Nanobody substitutions against a DUF3969 family protein

The target is a DUF3969 family protein from Eubacteriales, possibly a single domain of it: MFMNFLDNIISENEEKILLINIVGVLETLRKGNLSINEAEKFLFSPYFINKLKRGDCNYEIIDILERGCELEDIASLLPQNLEKNIMELKEQALKVIKKYPKFENKFWV

The starting binder is a nanobody, numbered sequentially along its chain: QVQLQESGGGLVQPGGSLRLSCAASGSIISKYMTGWYRQPPGKQREWVATILRSGSAQYADSVKGRFAISRDNAKNTVYLQMNDLKPEDTAVYYCNAVRRGTQSWGQGTQVTVSS

Predicted starting complex, target first:
């Protein structure tokens, strides 16, 4: 059980991996293969965001996650705007990823 | 809890302009998704415009290009600039603020567009 980024300063590689997961969650949500409730359990929760702040996570990632917490409100009140807002947030996350260096090591091995 | 008070409504001729204000108290308005809704006489309340916490503005098709939503953090106020007003814009306009699933509403301000 090594969830180290929750209790330590988060590395650039861990931040890049988090951003990739954010993009994946947003696209899965847009396609209807993930509910907003599931996305909140995975990434878009105040509890998770506060742990990342303790680890000095990049504020650009924090901003994206906090905006992700707005998606349920948009779905409830302005459902016709939901897809546009998911797309804009995904684009924001993709722009932030470009600022990160290439992975230098094999990750899954 | 945020409290909201609208102002700026009134009687205006077609083609005229009005600026509505939504003054917030009890909390910082920039922490909320805020917006304007309107209820025309005898009709259901409808969405008009929203400003996200990011400052991004979104509009109903019927008001795009004529209305502009903005936020002044120093005054803790959200505005709706309404230009080129038409008789179908006649309604009670309501401000709302949303945070973490909880909504707060103002009392409404009457806008009447008539010659």
């Amino acid at each position: 059980m090594f969830m180290n980024f929750l209790d330590n300063i988060i590395s650039e590689n861990e931040e890049k991996i988090l951003l990739i997961n954010i993009v994946g969650v947003l696209e899965t949500l847009r396609k209807g293969n993930l509910s907003i409730n599931e996305a909140e359990k995975f990434l878009f929760s105040p509890y998770f965001i506060n742990k990342l702040k303790r680890g000095d996570c990049n504020y650009e990632i924090i901003d994206i996650l906090e905006r992700g917490c707005e998606l349920e409100d948009i779905a409830s009140l302005l459902p016709q705007n939901l897809e546009k807002n998911i797309m804009e947030l995904k684009e924001q996350a993709l722009k932030v990823i470009k600022k990160y260096p290439k992975f230098e090591n094999k990750f899954w091995v | 809890q945020v409290q909201l008070q609208e102002s700026g409504g009134g009687l205006v001729q077609p083609g005229g302009s009005l600026r509505l204000s939504c003054a917030a108290s009890g909390s910082i308005i920039s922490k909320y998704m805020t917006g304007w809704y309107r209820q025309p006489p005898g009709k259901q309340r409808e969405w008009v415009a929203t400003i996200l916490r990011s400052g991004s503005a979104q509009y109903a098709d019927s008001v795009k290009g004529r209305f502009a939503i903005s936020r002044d953090n120093a005054k803790n106020t959200v505005y709706l600039q309404m230009n080129d007003l038409k008789p179908e814009d006649t309604a009670v306009y309501y401000c709302n603020a949303v945070r973490r699933g909880t909504q707060s509403w103002g009392q409404g301000t009457q806008v009447t567009v008539s010659s």

All structures and effects described here are predictions from a structural model, and none has been verified by measurement.

The first variant carries S54I in the binder's CDR2, where the serine rests against the target's R67. The predicted consequence is that binding worsens. The model cannot place this variant reliably, so its new contacts are unknown. A branched, nonpolar side chain may be a poor substitute for a small hydroxyl beside a charged residue. The starting design remains the parent sequence.

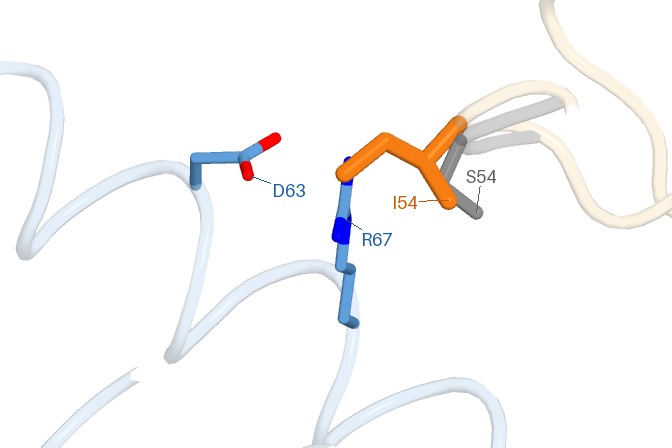
S54I is overlaid on the parent's pose near target D63 and R67, with the old side chain in gray, the new one in orange and target residues in blue. Only one of the repeated predictions is pictured each time, with dashes for its possible hydrogen bonds; the text follows the consensus of the predictions, so the two can differ.

The next variant combines L52F and S54K in CDR2 with G101F in CDR3. In the parent, L52 grazes the target's E70, I74 and N85, S54 meets R67, and the backbone of G101 hydrogen-bonds to D73. The thing to know about this combination is that it is predicted to weaken the interaction greatly, and it is dropped. No dependable binding geometry emerges. All three side chains grow, and the lysine brings positive charge toward the target's R67, so crowding and repulsion are both plausible.

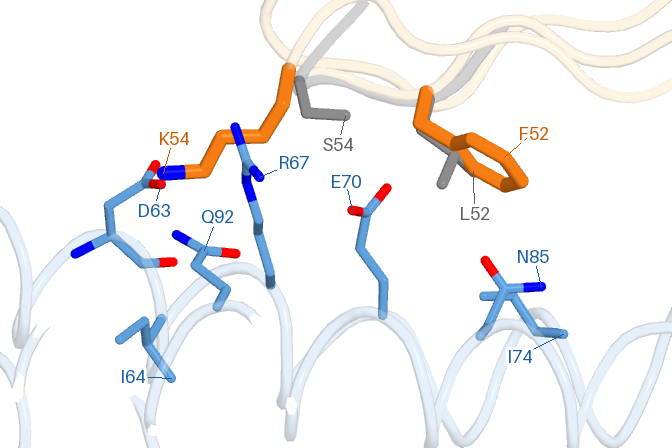
L52F and S54K are overlaid on the parent's pose among target residues including R67, E70, I74 and N85.

Here Q58E is examined, at a CDR2 glutamine that hydrogen-bonds to the target's N81 and N85. Predicted binding is essentially unaffected, and the parent stays. The glutamate keeps the bond to N81 and forms a salt bridge with target K84, but the bond to N85 goes, as does the salt bridge from binder R53 to target E70. Gains and losses seem to cancel.

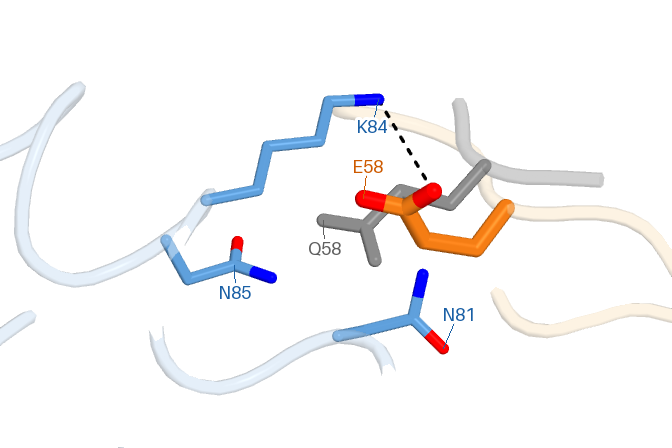
Q58E is shown with target N81, K84 and N85.

S54D, Q58P and R99T come together. They replace the serine beside target R67, the glutamine bonded to N81 and N85, and a CDR3 arginine that only brushes D73. In the model, binding worsens, and the variant is set aside. Its position on the target is uncertain. Proline cannot make glutamine's side-chain hydrogen bonds and constrains the backbone, though either of the other substitutions could also contribute.

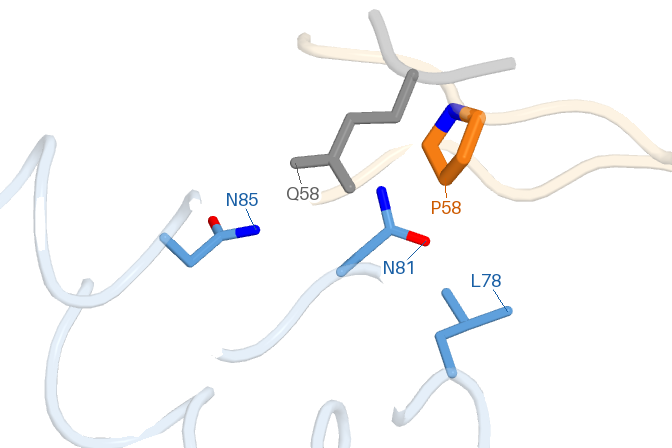
Q58P is shown with target L78, N81 and N85.

T50S, L52V and R53Y all lie in CDR2. T50 leans on the target's L78, L52 lightly touches E70, I74 and N85, and R53 both forms a salt bridge with E70 and hydrogen-bonds to the backbone of E66. Together they are expected to weaken the interaction sharply, so none is kept. The model finds no convincing arrangement. Two side chains shrink and a positive charge facing an acidic surface disappears, and either kind of loss could matter.

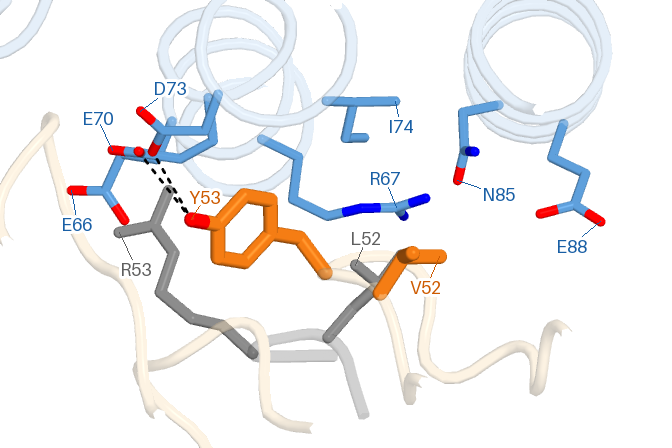
R53Y and L52V are shown with target residues including E66, E70, D73 and I74.

Consider next S56D, at a CDR2 serine with no lasting hold on the target. Computed binding is about the same, and the parent is retained. The aspartate forms a salt bridge with target R67, and binder L52 settles against E70. An exposed charge pair often gains little over the interactions each partner already has with water, which may be the case here.

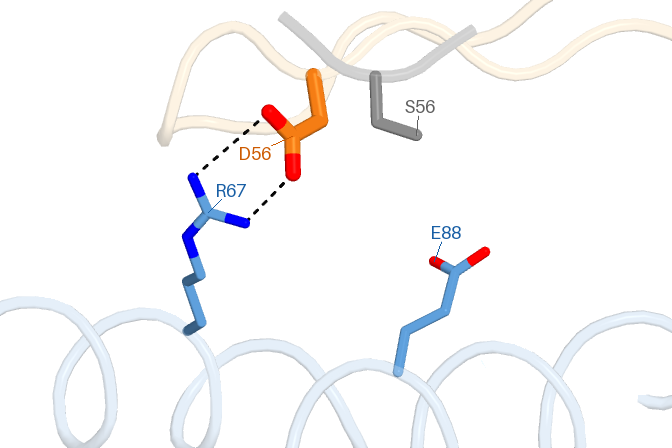
S56D is shown with target R67 and E88.

Another variant joins R53Y, S56E and G101F. R53 engages the target's E66 and E70, S56 has no steady partner, and G101 bonds through its backbone to D73. Predicted binding worsens greatly, and the parent stands. No reliable complex is obtained. R53Y and G101F have each appeared in an earlier large setback, so both are suspect, but neither has been tested alone.

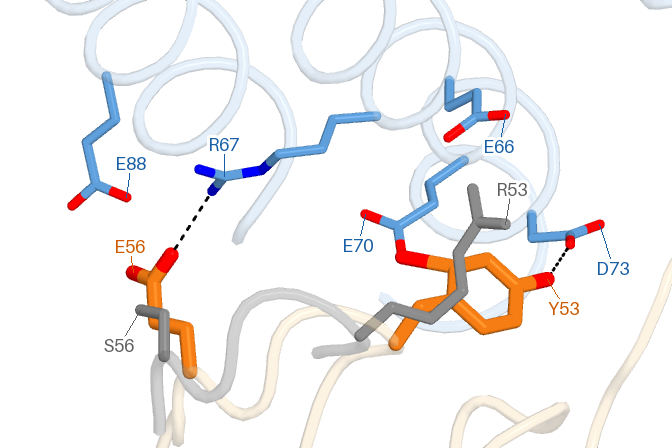
R53Y and S56E are shown with target E66, R67, E70, D73 and E88.

V98Y changes a CDR3 valine that lies against the target's D73 and L77. This substitution is predicted to strengthen the interaction greatly, and the variant becomes the parent sequence. The tyrosine touches the same residues, but its surroundings adjust. Binder R53 gains a salt bridge with D73, L52 presses on E70, and the S54 backbone hydrogen-bonds to E70, while G101 loses its bond to D73. The broad ring probably covers this part of the target helix better than valine does and may help seat CDR2.

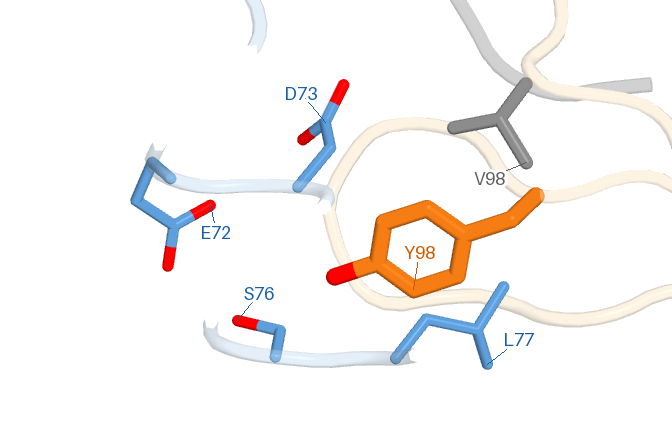
V98Y is shown with target E72, D73, S76 and L77.

M33R, R53Q and Q58T are examined on this new parent. M33, in CDR1, contacts the target's D73 and L77, R53 holds E70 and D73, and Q58 bonds to N81 and N85. Modelled binding is much diminished, and the substitutions are discarded. With no trustworthy structure, one can only infer that losing a nonpolar contact, a salt bridge or the reach of glutamine is costly.

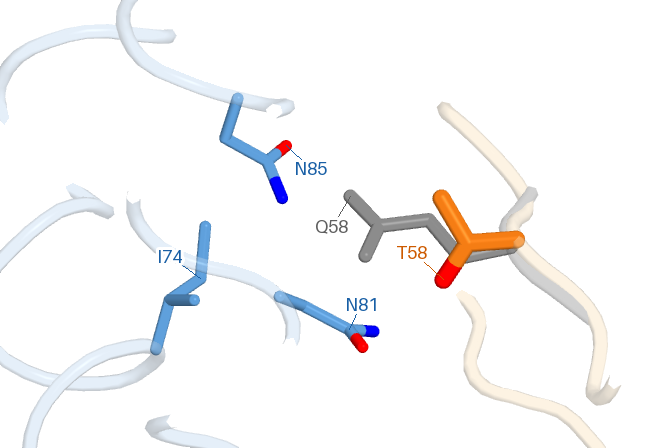
Q58T is overlaid on the parent's pose beside target I74, N81 and N85.

G101H adds a side chain to a CDR3 glycine that now has no steady contact. Binding is predicted to hold level, so the parent does not change. The histidine hydrogen-bonds to target E72, and binder Y98 gains a hydrogen bond to S76. There is evidently room for histidine, but these bonds bring no clear benefit by themselves.

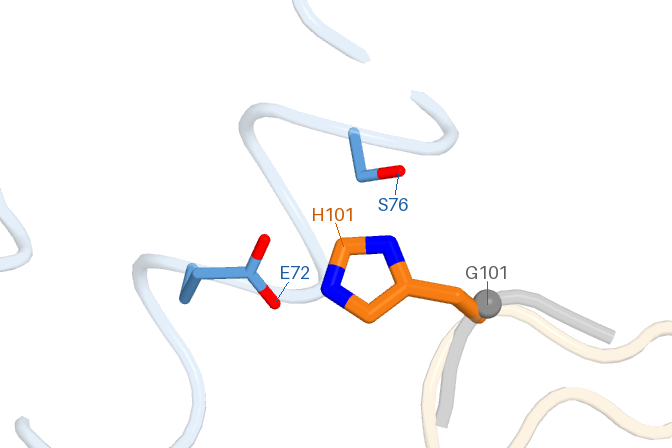
G101H is shown with target E72 and S76.

Y98F removes the hydroxyl from the ring that lies on target D73 and L77. It is expected to leave the interaction much as it is, and tyrosine stays. Phenylalanine makes the same contacts, which suggests that the ring does the work and the hydroxyl is dispensable.

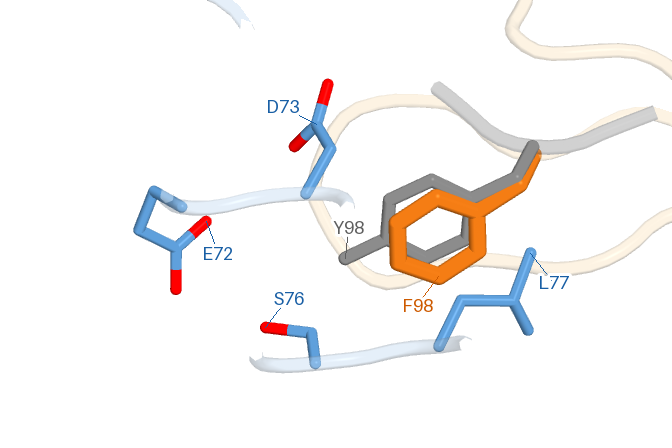
Y98F is shown with target E72, D73, S76 and L77.

Here Y98L is examined, putting an aliphatic side chain in place of that same ring over D73 and L77. Predicted binding is greatly diminished, and tyrosine again stays. Leucine still touches both target residues, while binder Q103 loses contact with L77 and M33 gains contact with L78. These small shifts hardly explain so large a drop. Since tyrosine and phenylalanine both outperform valine and leucine, the likely requirement is a large, flat aromatic surface, beyond hydrophobicity alone.

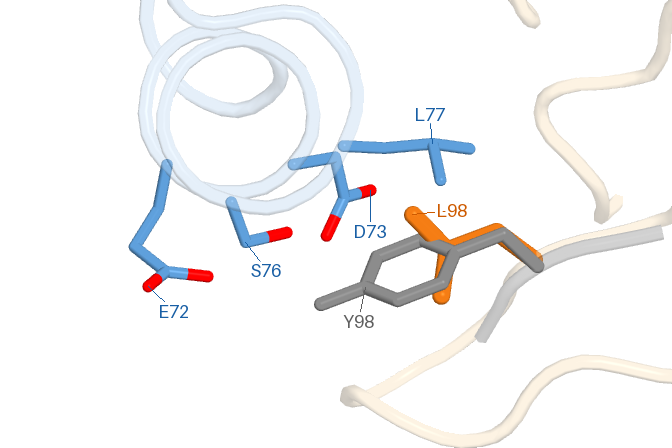
Y98L is shown with target E72, D73, S76 and L77.

The following variant combines S56I, R100G and G101H. In the current parent, S56 touches the target's R67, while R100 and G101 in CDR3 have no stable partners. Predicted binding improves, and this variant becomes the parent sequence. I56 lies against R67, the G100 backbone hydrogen-bonds to D73, and H101 both bonds to and rests on E72. Binder M33 reaches E70, although S54 loses its hydrogen bonds to E70 and Q103 leaves L77. Glycine may let the loop approach D73, and isoleucine may suit the aliphatic stem of R67. Because G101H alone was neutral, the gain probably requires at least one of its companions, but their shares cannot be separated.

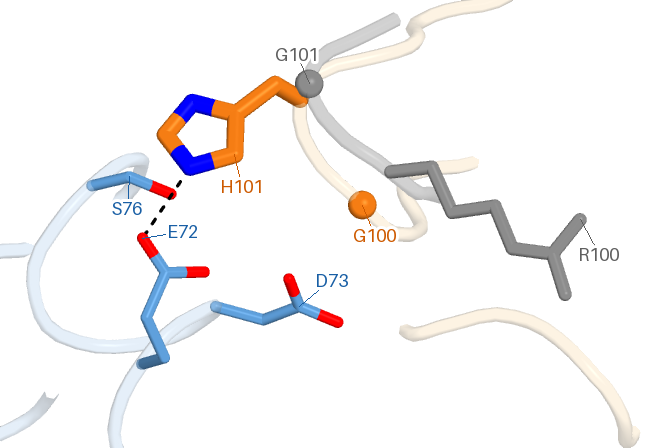
G101H and R100G are shown with target E72, D73 and S76.

L52V, R53D and Q58L alter CDR2, where L52 sits against the target's E70 and I74, R53 holds E70 and D73, and Q58 bonds to N81 and N85. The combination is computed to weaken the interaction severely and is not carried forward. The model settles on no clear docking. Aspartate would face acidic residues and leucine cannot hydrogen-bond through its side chain, so there are several possible causes.

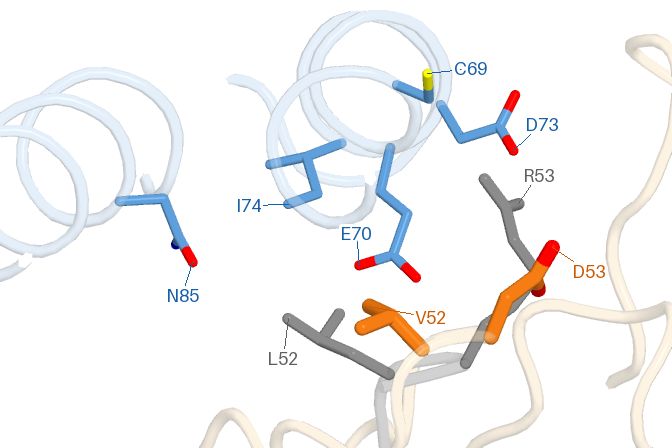
R53D and L52V are shown with target C69, E70, D73, I74 and N85.

Next come S54G, Q58T and H101G, replacing residues that meet the target at R67, at N81 and N85, and at E72, respectively. Predicted binding is much diminished, and the parent is kept. Again the placement is unresolved. Each substitution shortens or removes a contacting side chain, so the loss may be cumulative.

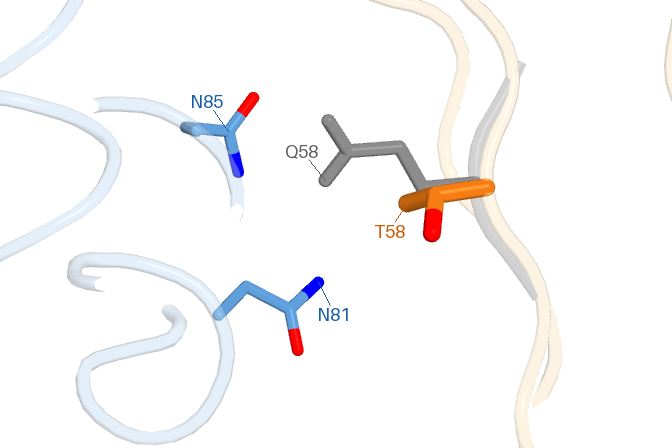
Q58T is overlaid on the parent's pose beside target N81 and N85.

Q58E returns on the current parent, whose glutamine still bonds to target N81 and N85. In the prediction, binding holds, and glutamine is retained. This time glutamate keeps both hydrogen bonds and adds the salt bridge with target K84, while the binder's framework K64 no longer sits close to that like charge. The contacts look more favorable, so they do not explain the unchanged result.

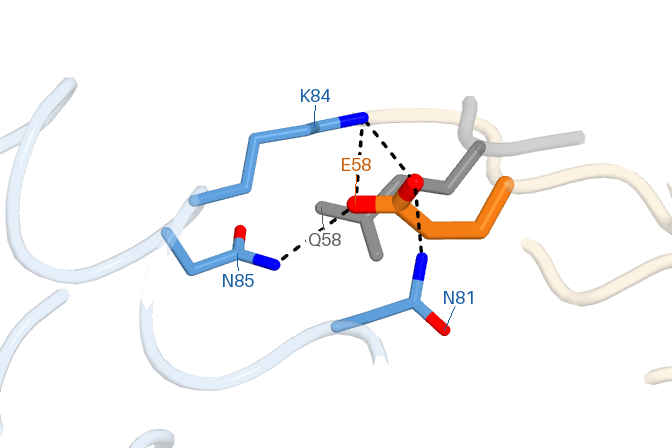
Q58E is shown in the current parent with target N81, K84 and N85.

The best design overall carries S56I, V98Y, R100G and G101H. It is predicted to bind far better than the starting nanobody, with moderate confidence in the modelled interface.

Its sequence is: QVQLQESGGGLVQPGGSLRLSCAASGSIISKYMTGWYRQPPGKQREWVATILRSGIAQYADSVKGRFAISRDNAKNTVYLQMNDLKPEDTAVYYCNAYRGHTQSWGQGTQVTVSS

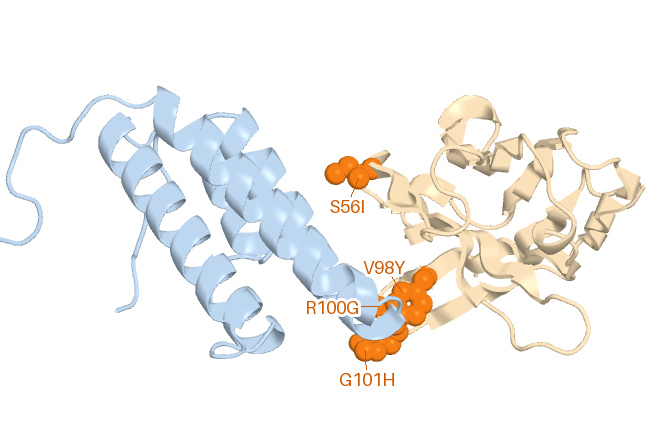
The final complex is shown with the target in pale blue, the binder in pale orange and the side chains that differ from the start as orange spheres.

For this largely helical target site, the predictions most clearly favor an aromatic residue at binder position 98, tyrosine or phenylalanine, over the target's D73 and L77. They also favor I56 against target R67, G100 beside D73 and H101 at E72, though only as a set. Binder M33 and L52 cover the target around E70 and I74, while W47 and T50 meet L78. These supporting contacts were never probed individually.

Among the polar contacts, the predictions favor keeping binder R53 against the acidic E70 and D73, serine at 54 beside R67, and glutamine or glutamate at 58 to reach N81 and N85. Every replacement of R53, and every residue other than these two at 58, fared poorly, but always alongside other substitutions. The clearest things to avoid are valine or leucine at 98 and isoleucine at 54. Added salt bridges to the target's R67 or K84 are tolerated but bring no predicted gain.